# Editing an antibody Fv against a bacterial carrier domain

The starting design is an antibody Fv set against a mostly helical face of a carrier domain-containing protein from Alphaproteobacteria. Everything here, structures and binding outcomes alike, is computed rather than measured.

Target: MASDKGEAEITAWCVAHLAKGLRRPAEKIDPQAKFTRLGVDSAMAVYLVAELEEWLGRELAPELAFEYPTIATLARHLAGEPD

Starting Fv: VH: QVQLVQSGAEVKKPGSSVKVSCKASGGTLSEYAIGWVRQAPGQGLEWVGSVIPVFDRANYARKFQGRVTITADKSSNIAYMELTSLRFEDTAVYYCARVVIIKAAKSPGRFSAVMDVWGQGTTVTVSS VL: QSALTQPPSASGSPGQSVTISCTGTYNDVRKLYFFSWYQQHAGKVPKLMIFESSKRPSGVPDRFSGSKSGNTASLTVSGLQAEDEADYYCSSFNRKKMLHVFGGGTKLTVL

This is the structural model for those sequences.
């Protein structure tokens, strides 16, 4: 396994990454909100999963952003799926 | 509506570098990716690479790895492509294009990535 | 880089239908799910004609249609008109590498 990141760490990473990309304070990035409410469109969500793939060292389908449309659900899925 | 306007034609010597600009208007670069496509005289379209400005991530076709740098300046709304160590075969029209992701309605979890807005092209001629 | 193979030329008379093929290798097709098509008139910039293998952007006439079967995408131009004379490129997106692939192009001549 190239990554041993847990749900909390993945959540924090996503929050920090989107805060930088959207130019917002991290505390304004609600991990329970749908990406669309955060102003994250389909393209940005696809690109976020690509960034996660590089960081986690795992092969990730970019479509995960559509199946798990919040940071929280995405992070939970990734933490529960070893591969 | 989004428009992409590129810098003017360049004549360069072999071994030199060129930096082509692509200014976006009617939208912001943080909302999409900018791709670069070239077309040599009488030839087909060839992907060079892209930049994803929101994450400062660039992706390059293997052929150009090590010679190309694609960047974006979100504050000025300009993307750039720099190609170094120019060769005669780098003579081409270089296009920038907006890359958009379109979610497939009837194929859950699938999407198209396409270039729906193109710059006018920048002719780069490599000549001794 | 993966190749998408197109015939170098195609032709038809006004009012006829022409189909242009775009074939990927078996391994590339598993990484390339949807295909798109671009039209380029001589001296002009490319224009998106088909996405998601079969859908048309707003403003593209319905005489342009696309399909996919196995590792082959097809563009069909029905009711051929003189202004359809152009180069046509298929393209797809490699989601793992975040890279686009173009076919070699097909020159369509209206006789």
């Amino acid at each position: 396994m190239a990554s041993d990141k847990g749900e909390a760490e993945i959540t924090a990473w996503c929050v920090a990454h989107l805060a930088k990309g959207l130019r917002r304070p991290a505390e304004k990035i609600d991990p329970q909100a749908k990406f669309t409410r955060l102003g994250v469109d389909s393209a940005m969500a696809v690109y976020l999963v690509a960034e996660l793939e590089e960081w986690l060292g795992r092969e990730l389908a970019p479509e995960l952003a559509f199946e798990y449309p919040t940071i929280a659900t995405l992070a939970r899925h990734l933490a529960g799926e070893p591969d | 509506q989004v428009q992409l306007v590129q810098s003017g034609a360049e004549v360069k010597k072999p071994g030199s570098s060129v930096k082509v600009s692509c200014k976006a208007s009617g939208g912001t670069l943080s909302e999409y990716a900018i791709g670069w496509v070239r077309q040599a005289p009488g030839q087909g379209l060839e992907w060079v690479g892209s930049v994803i400005p929101v994450f400062d991530r660039a992706n390059y076709a293997r052929k150009f790895q090590g010679r190309v740098t694609i960047t974006a300046d979100k504050s000025s709304n300009i993307a750039y492509m720099e190609l170094t160590s120019l060769r005669f075969e780098d003579t081409a029209v270089y296009y920038c294009a907006r890359v958009v992701i379109i979610k497939a309605a009837k194929s859950p979890g699938r999407f198209s990535a396409v270039m729906d807005v193109w710059g006018q092209g920048t002719t780069v001629t490599v000549s001794s | 880089q993966s190749a998408l193979t197109q015939p170098p030329s195609a032709s038809g008379s006004p009012g006829q239908s022409v189909t242009i093929s775009c074939t990927g290798t078996y391994n590339d097709v598993r990484k390339l799910y949807f295909f798109s098509w671009y039209q380029q008139h001589a001296g002009k910039v490319p224009k998106l004609m088909i996405f998601e293998s079969s859908k048309r952007p707003s403003g593209v006439p319905d005489r342009f249609s696309g399909s996919k079967s196995g590792n082959t995408a097809s563009l069909t131009v029905s009711g051929l008109q003189a202004e359809d004379e152009a180069d046509y490129y298929c393209s797809s997106f490699n989601r793992k590498k975040m890279l686009h692939v173009f076919g070699g192009g097909t020159k369509l001549t209206v006789l």

Numbering runs sequentially along each chain. Heavy-chain CDR-H2 covers a largely nonpolar patch around target Met44 and Tyr47, with acidic Glu51 and Glu54 at its edge. CDR-H3 spans target Ser42 to Phe66, while light-chain Arg95 and Lys96 pair with target Glu63 and Glu59. Each round edits the template, meaning the best design so far.

## CDR-H2 and the surface around target Tyr47

Round 1 is heavy-chain F55L, and predicted engagement of the target wanes sharply. Phe55 lies among target His17, Leu18, Met44, Tyr47, Leu48 and Glu51, whereas the leucine variant has no reliable modelled placement. Leucine is hydrophobic too, so the pocket probably needs the ring's size and flat shape.

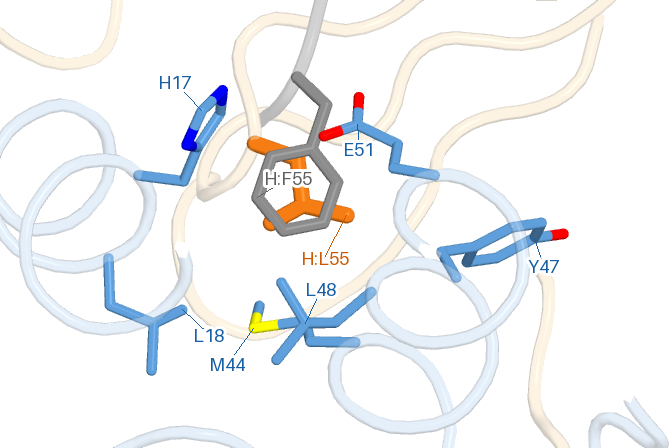
Heavy-chain F55L near target His17, Met44, Tyr47 and Leu48, with the old side chain gray, the new one orange and target residues blue. These views use one predicted model apiece and draw its polar contacts as dashes; the text counts only contacts that most of the models share.

Round 2, heavy-chain I52F/G109N, is thought to leave the Fv far better able to bind. Ile52 meets only target Tyr47, but Phe52 also covers Ala43 and Met44. In CDR-H3, Asn109 rests against target Phe66 and Glu67, where glycine merely grazed Glu63 and Phe66. Heavy-chain Arg57 also gains a hydrogen bond to the backbone of target Ala50. Extra nonpolar burial is a plausible cause, though the edits share the credit. This becomes the template.

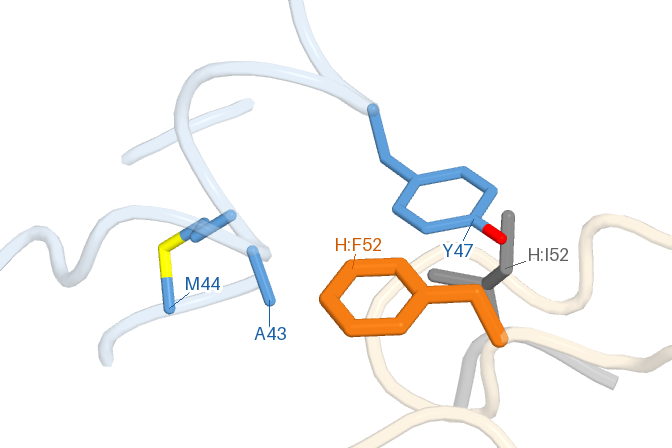
Heavy-chain I52F beside target Ala43, Met44 and Tyr47.

In round 3, heavy-chain V54F strengthens predicted binding. Valine touches target Gly21 and Met44, and the ring extends that to Leu18 and Leu22. Glycine's lack of a side chain likely leaves room for it. Heavy-chain Phe55 loses target Met44 and Arg57 loses its backbone hydrogen bond, but the edit is carried forward.

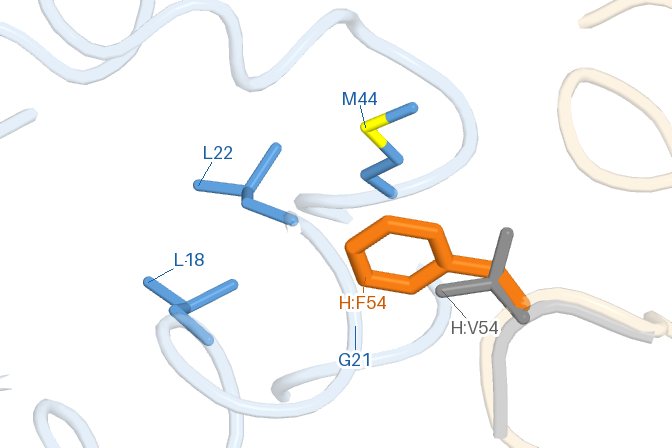
Heavy-chain V54F with target Leu18, Gly21, Leu22 and Met44.

After round 4's heavy-chain R57S, the expected affinity is much lower. Arginine lies along target Tyr47 and Ala50 and forms salt bridges with Glu51 and Glu54. Serine offers only a hydrogen bond to Glu51, apparently a poor substitute for reach and positive charge. Arg57 stays.

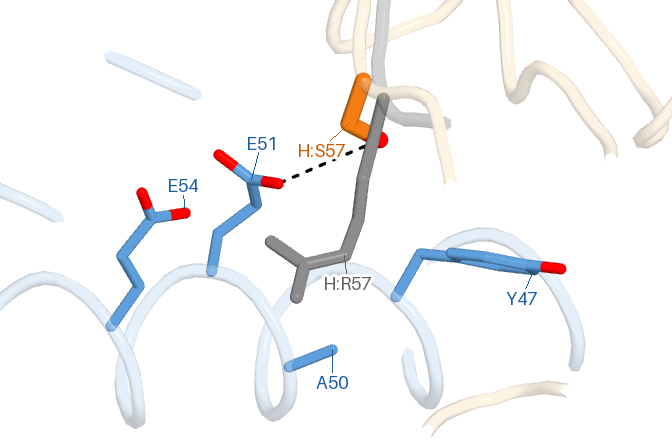
Heavy-chain R57S with target Tyr47, Ala50, Glu51 and Glu54.

Round 5 combines heavy-chain F55Y with light-chain M98P, and modelled engagement falls steeply. Tyr55 keeps the phenylalanine's contacts and adds a hydrogen bond to the backbone of target Met44. Pro98, however, gives up methionine's hold on target Tyr47, while heavy-chain Phe54 loses Leu18 and Arg57 loses Tyr47. Proline may distort CDR-L3, or the hydroxyl may crowd the pocket. Neither edit is kept.

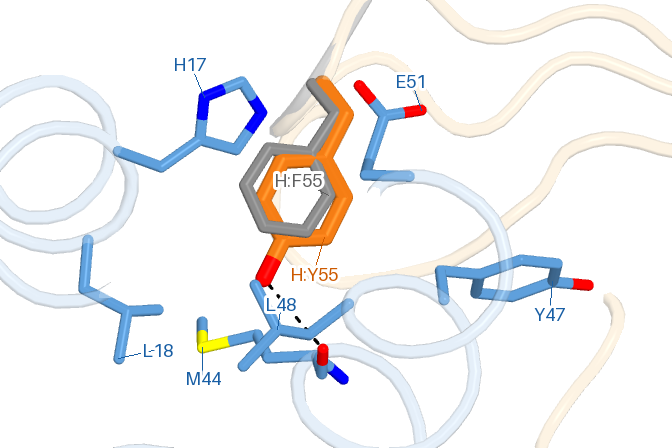
Heavy-chain F55Y among target His17, Leu18, Met44, Tyr47, Leu48 and Glu51.

Round 6, heavy-chain F52W with light-chain R95N, is predicted to leave the Fv far less able to bind. In the template, Phe52 covers target Ala43, Met44 and Tyr47, and Arg95 sits against Pro62 and salt-bridges Glu63. The variant cannot be placed with confidence, so its contacts are unknown. Added bulk, lost charge or both could be responsible, and the template stands.

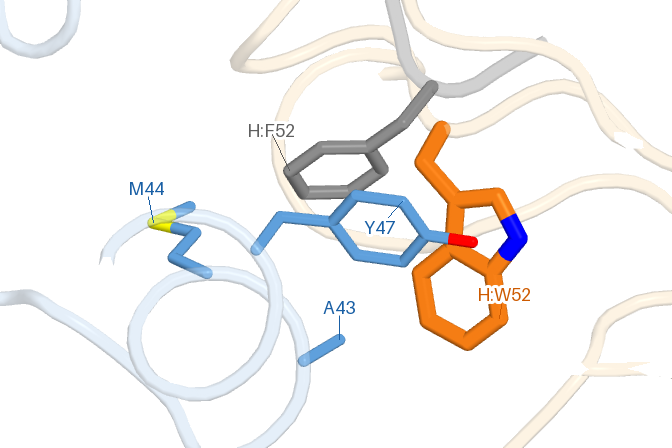
Heavy-chain F52W beside target Ala43, Met44 and Tyr47.

## CDR-H1, CDR-H3 and the loop between them

In round 7, heavy-chain A33V/I102E strengthens computed binding. Val33 meets target Tyr47 as alanine did, and Glu102 just brushes Ser42, where isoleucine had no stable contact. Nearby, heavy-chain Phe55 regains target Met44, and Arg57 recovers its Ala50 hydrogen bond and lies closer against Glu51. Valine may help seat CDR-H2, but neither edit is tested alone. The pair joins the template.

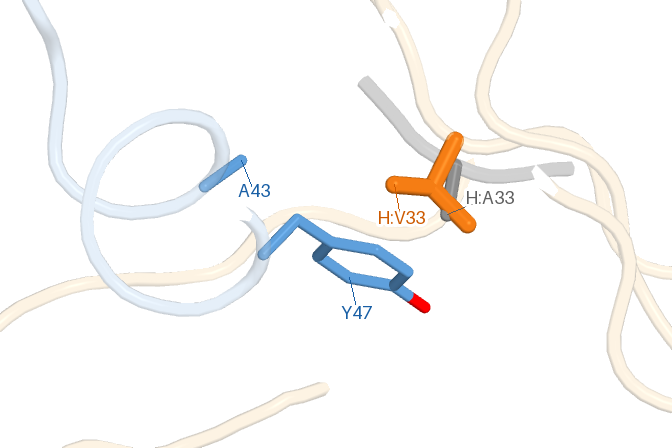
Heavy-chain A33V near target Ala43 and Tyr47.

After heavy-chain R57Q/F111N in round 8, predicted affinity is far lower. Gln57 still touches target Tyr47 and Glu51 but loses the salt bridges and the backbone hydrogen bond. Phe111 spans target Val46, Pro62, Glu63 and Phe66, whereas the small, polar Asn111 retains only Val46 and Phe66. Heavy-chain Ile101 also slips off target Ser42. Both edits plausibly hurt, and both are dropped.

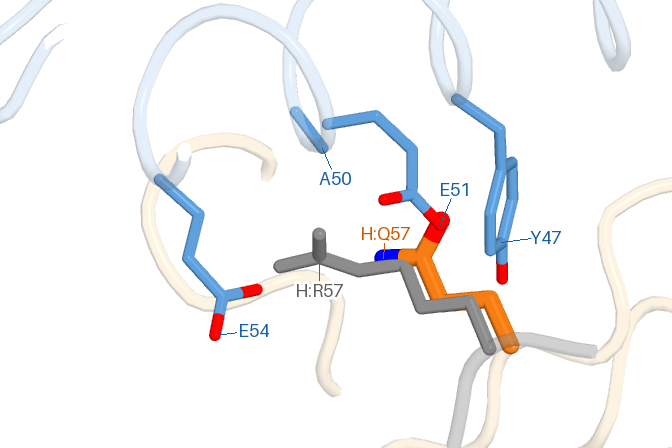
Heavy-chain R57Q with target Tyr47, Ala50, Glu51 and Glu54.

With round 9's heavy-chain F54L/F111M, predicted engagement wanes greatly. Leu54 holds target Met44 but loses Leu18, Gly21 and Leu22. Met111 keeps the ring's partners and adds a backbone hydrogen bond to target Glu63. The contacts point toward position 54, although methionine could also fit less snugly. Both phenylalanines remain.

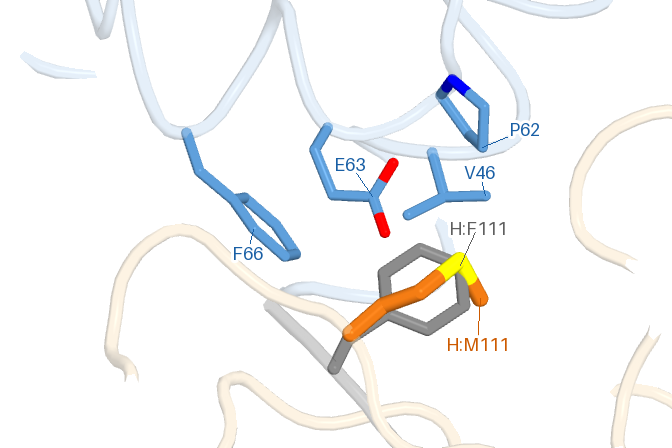
Heavy-chain F111M with target Val46, Pro62, Glu63 and Phe66.

Round 10, heavy-chain S112T, is thought to leave the Fv about as able to bind as before. Neither side chain makes lasting contact with the target, so the extra methyl presumably has nothing to act on. Ser112 stays.

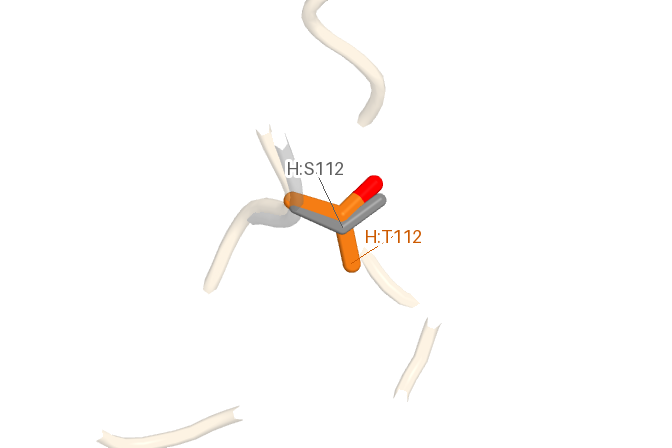
Heavy-chain S112T, with no target residue close enough to be drawn.

## The acidic edge and the aromatic cluster

In round 11, heavy-chain R57L weakens predicted binding. Leucine lies against target Tyr47 and Glu51 but forms neither the salt bridges nor the Ala50 hydrogen bond. Heavy-chain Phe55 also loses target Glu51, and light-chain Met98 loses Val46. The drop is milder than with serine, suggesting that arginine's aliphatic stem contributes alongside its charge. The template is unchanged.

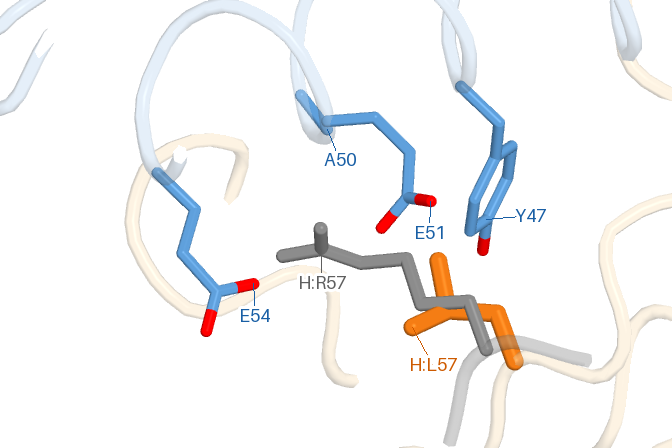
Heavy-chain R57L with target Tyr47, Ala50, Glu51 and Glu54.

After round 12's heavy-chain F52W/F54L, the modelled affinity is much lower. Trp52 reaches the same target residues as phenylalanine, while Leu54 keeps only Gly21. The unedited heavy-chain Phe55 loses target Tyr47, Leu48 and Glu51, which suggests that these neighbouring rings fit as a unit. The pair is discarded, with neither edit singled out.

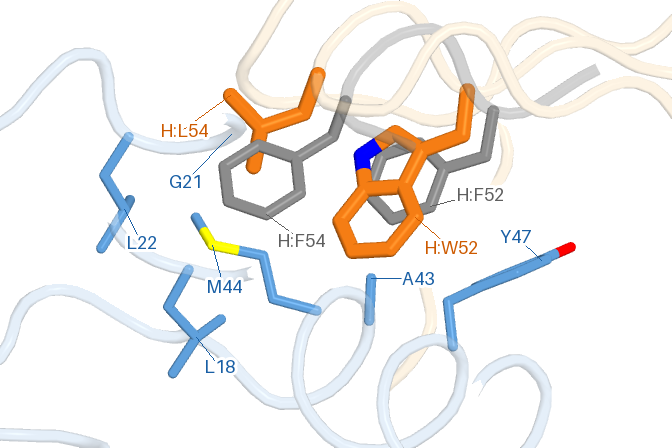
Heavy-chain F52W/F54L with target Leu18, Gly21, Leu22, Ala43, Met44 and Tyr47.

## The CDR-H3 rim and heavy-chain position 33

With heavy-chain N109D in round 13, predicted engagement persists essentially unchanged. Asparagine rests on target Glu67, while aspartate only skims Glu63 and Glu67, and a few contacts elsewhere loosen. An acid beside acids might be expected to hurt, but solvent exposure may soften the repulsion. Asn109 stays.

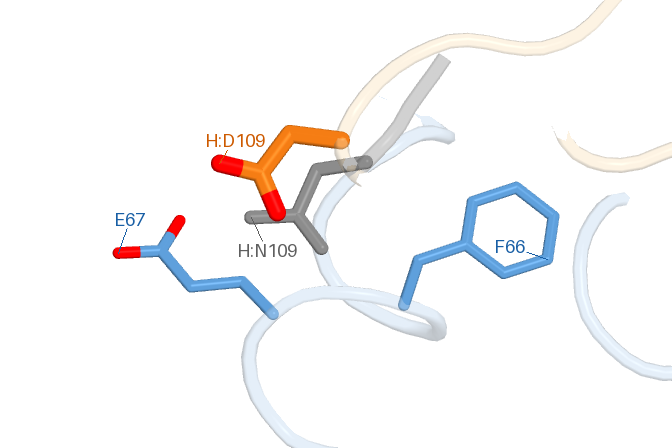
Heavy-chain N109D near target Phe66 and Glu67.

Round 14, heavy-chain V33Y, is expected to leave the Fv less able to bind. Tyrosine keeps valine's contact with target Tyr47 and adds a hydrogen bond to it, and heavy-chain Ile101 gains Val46. However, heavy-chain Phe55 loses target Met44, Arg57 loses its Ala50 hydrogen bond, and light-chain Met98 loses Val46. The large ring probably displaces its neighbours, and Val33 is retained.

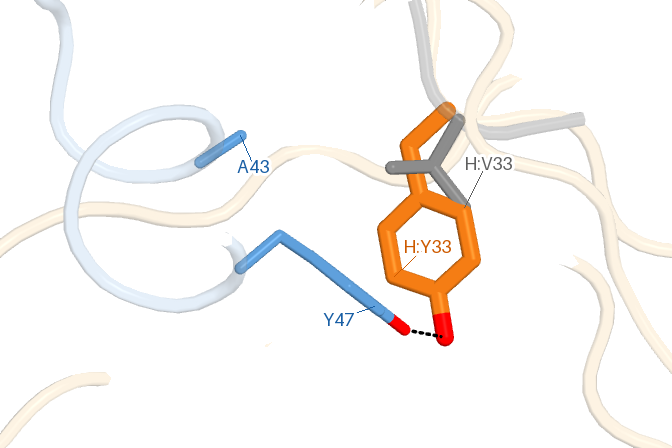
Heavy-chain V33Y near target Ala43 and Tyr47.

In round 15, heavy-chain E102Q/R110I leaves computed binding about where it was. Position 102 only brushes target Ser42, and position 110 only brushes Glu63, before and after. Their charges seem to matter little, unless the effects cancel. The edits are not adopted.

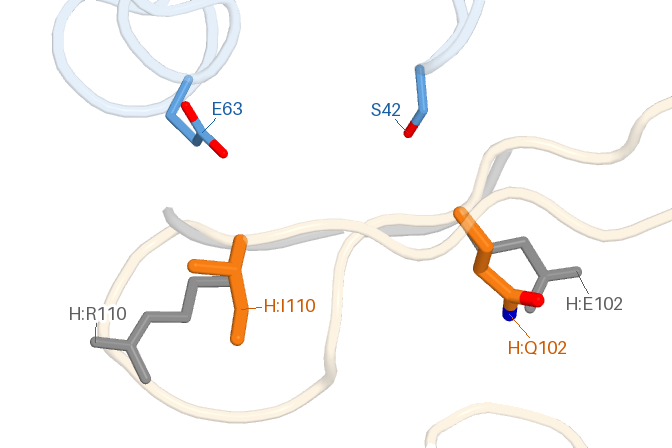
Heavy-chain E102Q/R110I near target Ser42 and Glu63.

After heavy-chain N109R in round 16, predicted affinity is about the same. Arginine keeps asparagine's contact with target Glu67 and adds a salt bridge. Since neutral, acidic and basic residues fare alike here, an exposed ion pair probably gains little over contact with water. The template keeps Asn109.

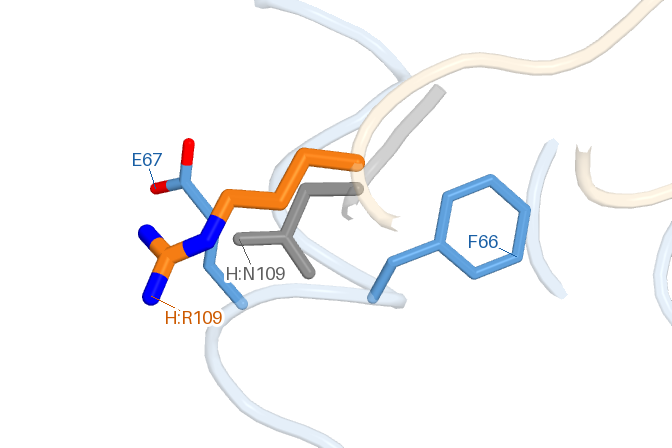
Heavy-chain N109R near target Phe66 and Glu67.

## What this target wants

The best design is the round 7 template, carrying heavy-chain A33V/I52F/V54F/I102E/G109N. It has a confidently modelled interface and is predicted to bind far better than the start.

Final Fv: VH: QVQLVQSGAEVKKPGSSVKVSCKASGGTLSEYVIGWVRQAPGQGLEWVGSVFPFFDRANYARKFQGRVTITADKSSNIAYMELTSLRFEDTAVYYCARVVIEKAAKSPNRFSAVMDVWGQGTTVTVSS VL: QSALTQPPSASGSPGQSVTISCTGTYNDVRKLYFFSWYQQHAGKVPKLMIFESSKRPSGVPDRFSGSKSGNTASLTVSGLQAEDEADYYCSSFNRKKMLHVFGGGTKLTVL

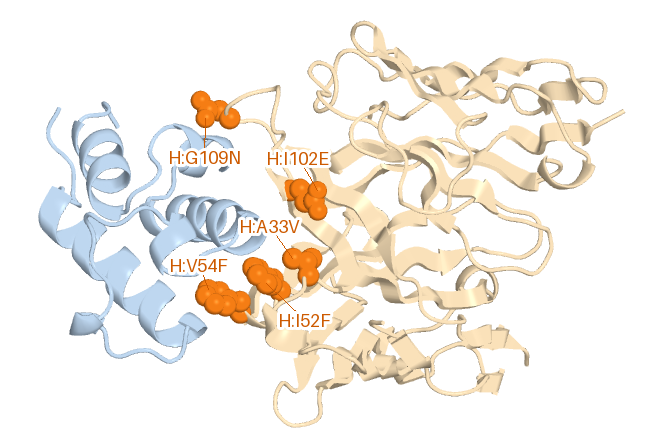
The final complex, with the target pale blue, the binder pale orange and side chains that differ from the start as orange spheres.

The predictions favor phenylalanines at heavy-chain 52, 54 and 55, covering the nonpolar surface from target Leu18 to Met44 and Tyr47, with the single-edit evidence at 54 and 55. Heavy-chain 57 needs arginine's length and charge to reach target Glu51 and Glu54, and heavy-chain 33 suits a compact residue such as valine. Heavy-chain Phe111 and light-chain Arg95 and Met98 look worth keeping, though each was changed only alongside another edit.

The predictions argue against shrinking the CDR-H2 rings, neutralizing heavy-chain 57 or crowding the area around target Tyr47, even for a new hydrogen bond. Heavy-chain 102, 109, 110 and 112 appear tolerant, and even an added salt bridge on that rim brings no clear predicted gain.